The target is a SnoaL-like domain protein from an unclassified Leptospira, possibly just one domain of it. Its site is a largely hydrophobic surface of strands and loops, interrupted by polar and charged side chains.

Target sequence: MLFEKTFQEMPDLHATIHRYAFRDDILFIEMTFKATIAGESFAWDNIDRFLLANGKALERKAFFDPTELQRRFSNHSK

The starting design is a helical minibinder of 76 residues: NLVERAESMSDEELQKAMKRAIERLRELSEEGDDDEEEEEAMGLLAKILIAAAIYQERNGKPIDVKEFFLFYALFQ

This is the structural model for those sequences.
């Protein structure tokens, strides 16, 4: 299953949710994620943006700096 | 809208809504995905996050949603 694979790589993934902003059906949520990747603890900031409609979301986008995540996964794979 | 609805909920209602949303998200993760189910899943994610943000702001402490973050990675 898809989430089981993700759990195996970041089994302790969690986030602190800081605040939100909402305007014109657009929701922004600011958070900090924390996880262990290949035995090393790592944290990064993230903003999720949702376009909301009728109790659903038509779009979602996550804004974060992928550089350190990519490096840590790359080092693990090597 | 989801935000106004969440802002009108009591703390107890927020917790129940988050638990229901997490359970539904788990069900969707076990089914095959189409566009409409993906939109529902993203909406559930938004509901959980906004409810958690509101609860934390009101109480000065996070709500226990540890099971939810297992599913967040599906949307990365």
């Amino acid at each position: 299953m898809l989430f089981e694979k993700t759990f195996q790589e970041m089994p302790d993934l969690h986030a602190t949710i800081h605040r939100y902003a909402f305007r014109d059906d657009i929701l922004f949520i600011e958070m900090t994620f924390k996880a262990t990747i290949a035995g090393e603890s790592f944290a990064w900031d993230n903003i999720d943006r949702f376009l909301l409609a009728n109790g659903k979301a038509l779009e979602r986008k996550a804004f974060f700096d992928p550089t350190e995540l990519q490096r840590r996964f790359s080092n693990h794979s090597k | 809208n989801l935000v106004e609805r969440a802002e009108s909920m009591s703390d107890e209602e927020l917790q129940k809504a988050m638990k229901r949303a997490i359970e539904r998200l788990r069900e969707l993760s076990e089914e095959g995905d189409d566009d409409e189910e993906e939109e529902e899943a993203m909406g559930l994610l938004a509901k959980i996050l906004i409810a958690a943000a509101i609860y934390q702001e009101r109480n000065g402490k996070p709500i226990d949603v540890k099971e939810f973050f297992l599913f967040y990675a599906l949307f990365q």

All structures and changes in binding described here are computed, not measured. Each candidate is made from the incumbent, the best design so far, and its substitutions carry forward only if it takes that place.

Is it true that E39R+E40M+L49I+Q56R would leave binding unaffected? No, predicted binding drops. In the binder's third helix, Leu49 rests against target Ile17, Ile29, Met31 and Phe50, whereas isoleucine reaches only Ile17 and Ile29. Binder Arg39 keeps a backbone hydrogen bond to target Ala57 but loses the neighboring Lys56 and Leu58. Thinner packing may explain the decline.

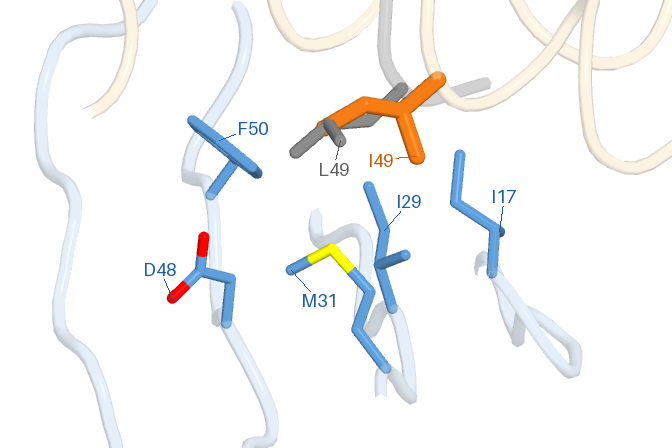
L49I near target Ile17, Ile29, Met31 and Phe50, with the old side chain gray, the new orange and target residues blue. Dashes in these pictures mark polar contacts in a single prediction; a bond that most other predictions lack is treated as absent in the text.

True or false: would E7Y+E30F+A46G+F69L favor binding? False; predicted binding falls sharply. Binder Phe30 gains contact with target Phe3, but Gly46 only grazes target Phe50, where alanine sat snugly. Glycine may also destabilize the third helix.

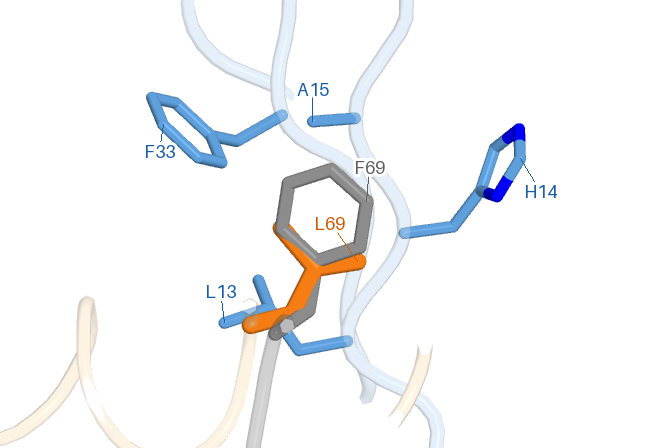
F69L beside target Leu13, His14, Ala15 and Phe33.

Does M42I+L45F+L49K+E57D improve complementarity at the interface? No, modelled binding worsens greatly. The binder shifts, and its Glu39 loses the backbone bond to target Ala57. Binder Lys49 forms a salt bridge with target Asp48, but its charge lies among hydrophobic residues and near target Arg60, probably at considerable cost.

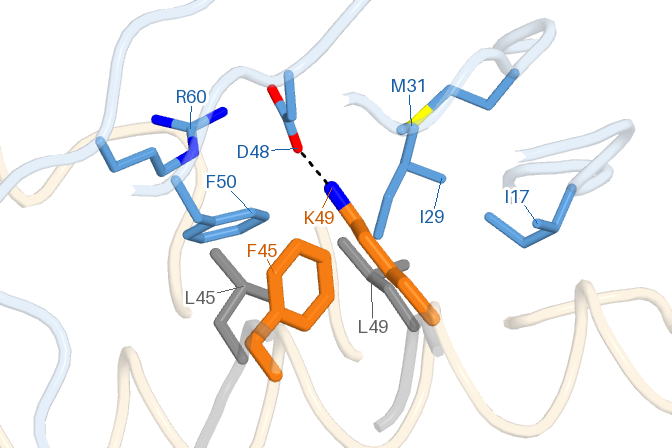
L49K+L45F among target Ile17, Ile29, Met31, Asp48, Phe50 and Arg60.

Does I50L+A53F+F69L+L70R undermine what the incumbent does well? No, it is predicted to build on it, and becomes the incumbent. Binder Ala53 hardly reached the target, whereas Phe53 lies along the target strand from Ile17 to Tyr20. Binder Leu69 adds target Leu13, Leu50 gives up target Leu27, and Arg70 finds no lasting partner. The new ring plausibly fills a gap, though its effect is not isolated.

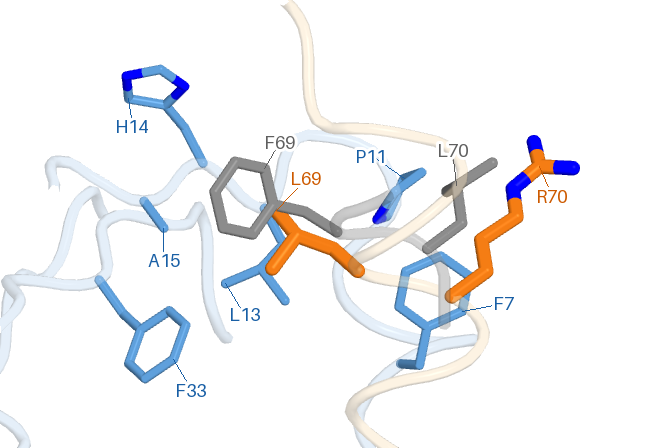
F69L+L70R near target Phe7, Pro11, Leu13, His14 and Ala15.

If M42K+F53E+L74K+Q76V were made, would the binder lose grip? Yes, its predicted grip loosens drastically. It docks differently, with Glu53 pairing with target Arg60, away from the strand that phenylalanine covered. Replacing hydrophobic side chains with charges likely removes support for the earlier arrangement.

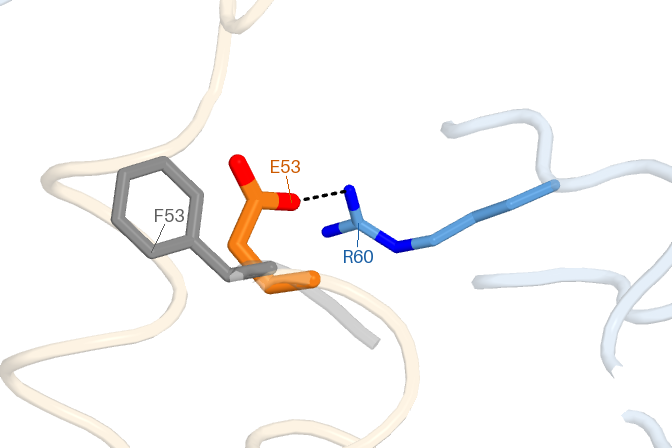
F53E and target Arg60, with the old binder laid onto the new pose.

Would L45I+A46V+L69M+Q76I strengthen the grip? No, it is expected to weaken it. Binder Val46, Met69 and Ile76 all gain hydrophobic contacts, but Ile45 loses target Phe50, and binder Tyr72 loses its hydrogen bond to target Arg60. These losses may outweigh the gains.

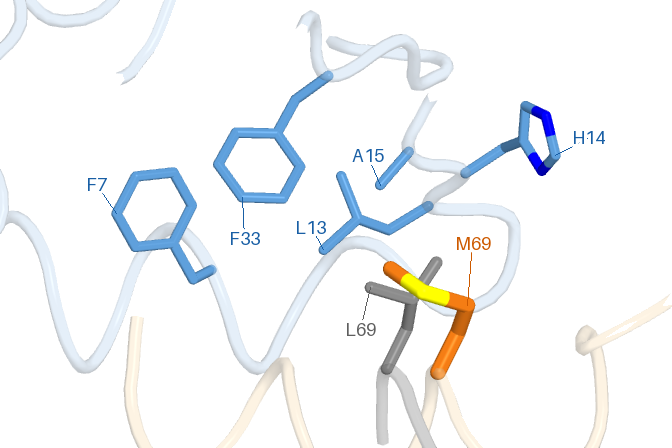
L69M beside target Leu13, His14, Ala15 and Phe33.

Is it true that E7I+M42K+Q56V+R70L would leave binding unaffected? No, predicted binding drops steeply. No reliable complex emerges, so any explanation is tentative. Isoleucine cannot reproduce binder Glu7's hydrogen bond to target Tyr20, and binder Lys42 would bring positive charge toward target Arg60.

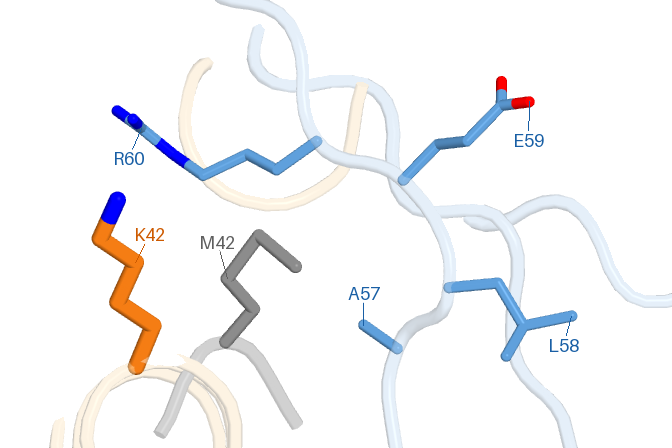
M42K laid onto the earlier design's pose, near target Ala57, Glu59 and Arg60.

True or false: relative to the incumbent, would L49A+L50I+L69F+R70L favor binding? False; it is predicted to disfavor it. Three substitutions restore starting residues, while binder Ala49 reaches only target Ile29, probably leaving a hollow where leucine sat. Binder Tyr72 again loses its hydrogen bond to target Arg60.

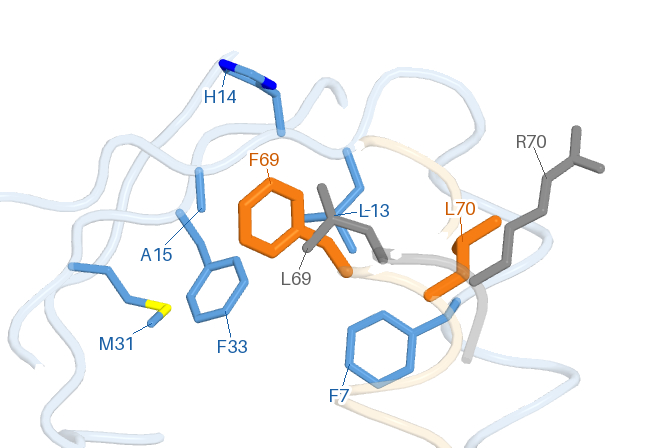
L69F+R70L near target Phe7, His14, Ala15 and Phe33.

Does L2K+E36G+K47E+L69M make the surfaces more complementary? No, computed binding worsens. Binder Lys47 hydrogen-bonded to the backbone of target Gly55, a link that glutamate, normally only an acceptor, does not keep. Binder Lys2 also merely brushes target Leu52, against which leucine packed. Either loss could contribute.

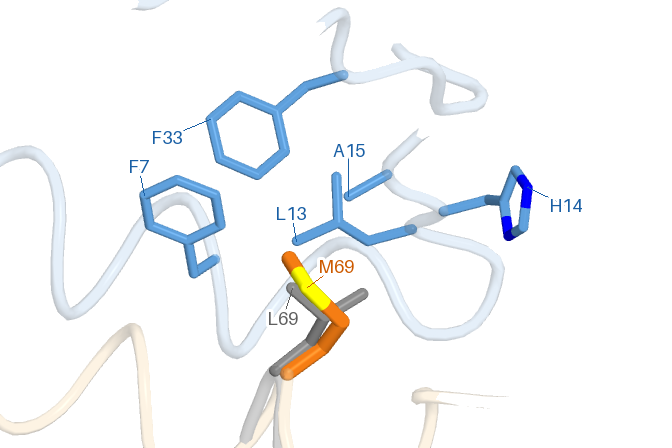
L69M with target Phe7, Leu13, Ala15 and Phe33.

Does V3P+E40R+A46E+F53Y undermine the incumbent's strengths? Yes, severely, according to the prediction. The binder cannot be placed with confidence, leaving only chemical inference. Its Glu46 would press a charge against target Phe50, and Pro3 could distort the first helix where valine met target Tyr20 and Phe22.

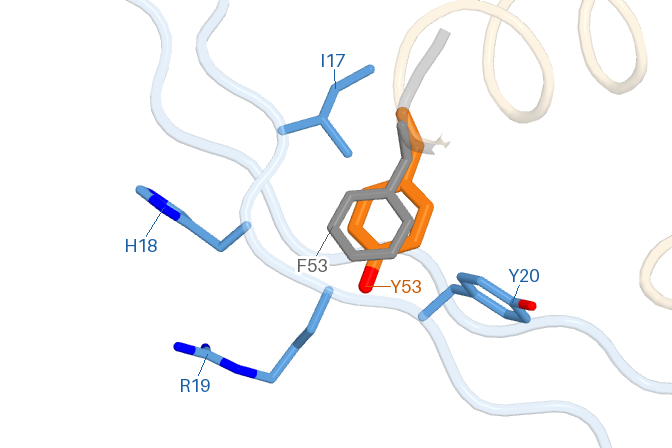
F53Y beside target Ile17, His18, Arg19 and Tyr20.

If E39Q+M42Q+V65Q+A73F were made, would it lose grip? No, its modelled grip tightens, and it becomes the incumbent. In the binder's fourth helix, Ala73 touched only target Phe7, while Phe73 nestles among target Phe3, Phe7, Leu13 and Phe33, a cluster well suited to an aromatic ring. Binder Gln65 adds hydrogen bonds to target His14 and the Ala15 backbone. Binder Gln39 preserves glutamate's contacts, and Gln42 retains only target Arg60. The fourth helix seems the likeliest source of the gain, but the substitutions arrive together.

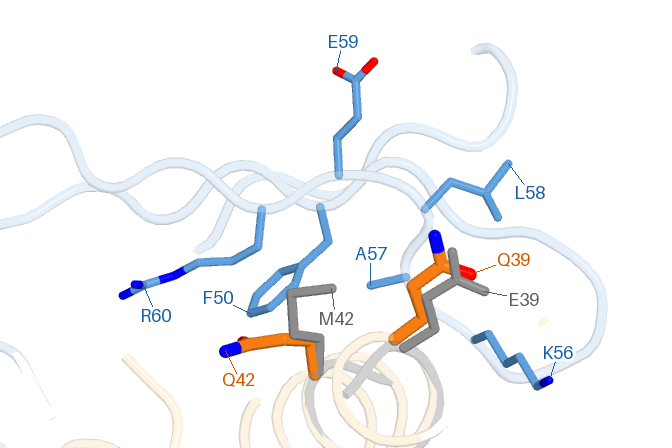
E39Q+M42Q along target Lys56, Ala57, Leu58, Glu59 and Arg60.

Would K19D+Q56E+I63M+L74Q strengthen the binder's hold? No, predicted binding stays roughly where it was, and the incumbent remains. These positions have little or no contact with the target before or after, which probably explains their tolerance.

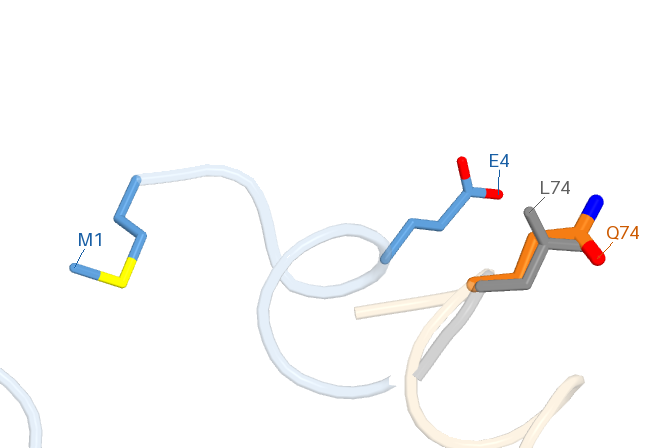
L74Q near target Met1 and Glu4.

Is it true that E7I+E40A+A46F+L69V would make no difference to binding? No, a large drop is predicted, with no trustworthy docking arrangement. Binder Phe46 may be too bulky for alanine's space against target Phe50, and Ile7 again cannot hydrogen-bond to target Tyr20.

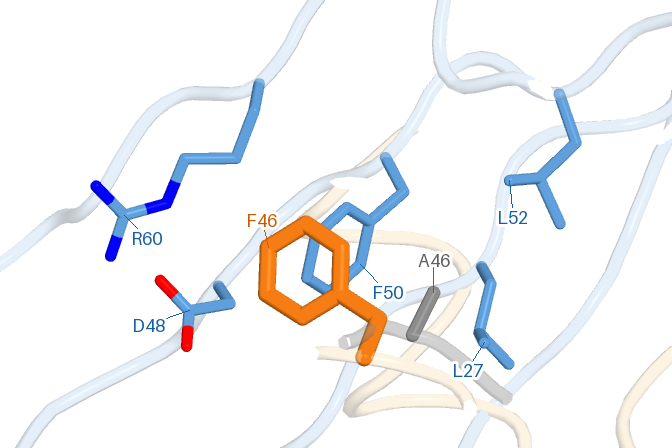
A46F laid onto the earlier design's pose, near target Leu27, Phe50 and Leu52.

True or false: would N1S+A46V+Q65M+L74M favor binding? False; computed binding is essentially unaffected, so the incumbent stays. Binder Val46 extends alanine's contact with target Phe50 to Leu27 and Leu52, while binder Met65 forfeits glutamine's hydrogen bonds. The changes may cancel, or each may matter little.

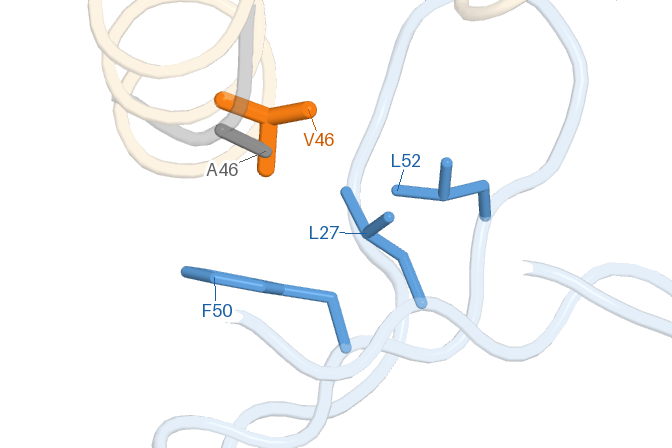
A46V beside target Leu27, Phe50 and Leu52.

Does E7R+Q39F+P62A+Q76S improve the fit? No, predicted binding is about the same, and the incumbent stands. Binder Arg7 still hydrogen-bonds to target Tyr20, as does Ser76 to target Arg60. Binder Phe39 keeps the bond to target Ala57, which joins backbones and so needs no particular side chain.

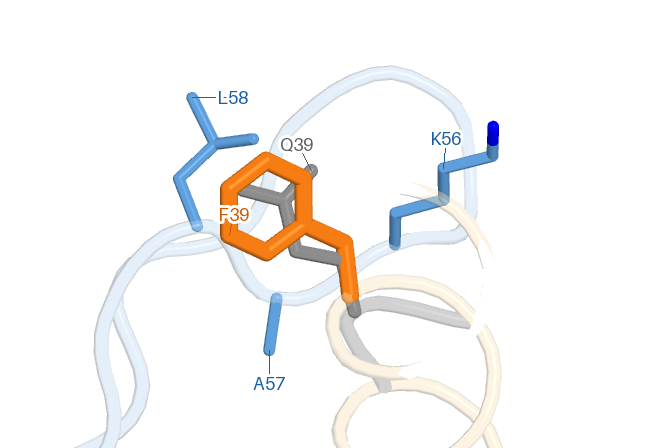
Q39F alongside target Lys56, Ala57 and Leu58.

Does Q39M+L49M+E57Q+F71L undermine the incumbent's hold? No, it is predicted to keep pace, without taking over. Binder Met49 loses target Met31 but still covers Ile17, Ile29 and Phe50, apparently enough to stand in for leucine. Binder Met39 preserves its position's contacts, and the other two substitutions make no stable ones.

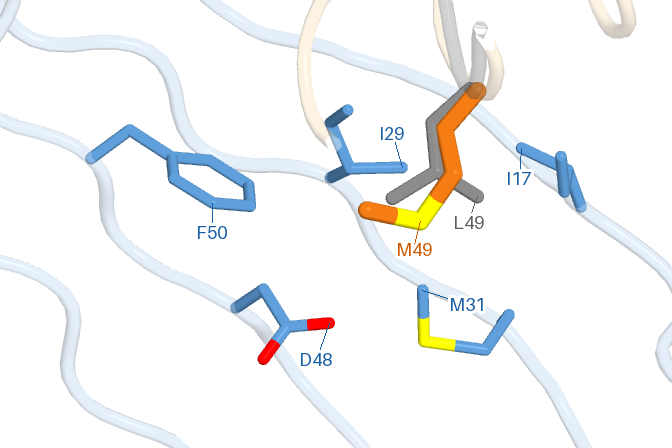
L49M among target Ile17, Ile29, Met31 and Phe50.

The best design overall carries I50L+A53F+F69L+L70R and E39Q+M42Q+V65Q+A73F. It is predicted to bind better than the start, with a confidently modelled interface.

Final sequence: NLVERAESMSDEELQKAMKRAIERLRELSEEGDDDEEEQEAQGLLAKILLAAFIYQERNGKPIDQKEFLRFYFLFQ

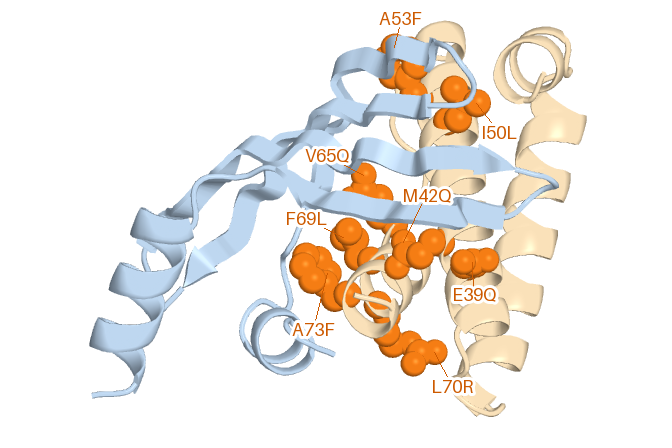
The final complex, with the target pale blue, the binder pale orange and side chains that differ from the start as orange spheres.

Because substitutions always come in groups, the preferences of single positions are inferences. The predictions favor a hydrophobic center on the binder: leucine or methionine at 49 against target Ile17, Ile29 and Phe50, with alanine, or perhaps valine, at 46. They favor phenylalanine at 53 along the target strand from Ile17 to Tyr20, and at 73 among the target's aromatic rings.

Around this center, they favor keeping hydrogen bonds from binder Tyr72 to target Asn46, Asp48 and Arg60, from binder position 7 to target Tyr20, and from the backbone at binder position 39 to target Ala57. Glutamine at binder position 65 fits well but appears replaceable. The binder residues to avoid, judging by their appearance only in weaker predictions, include lysine, alanine or isoleucine at 49, glycine, glutamate or phenylalanine at 46, glutamate at 53, lysine at 42 and isoleucine at 7.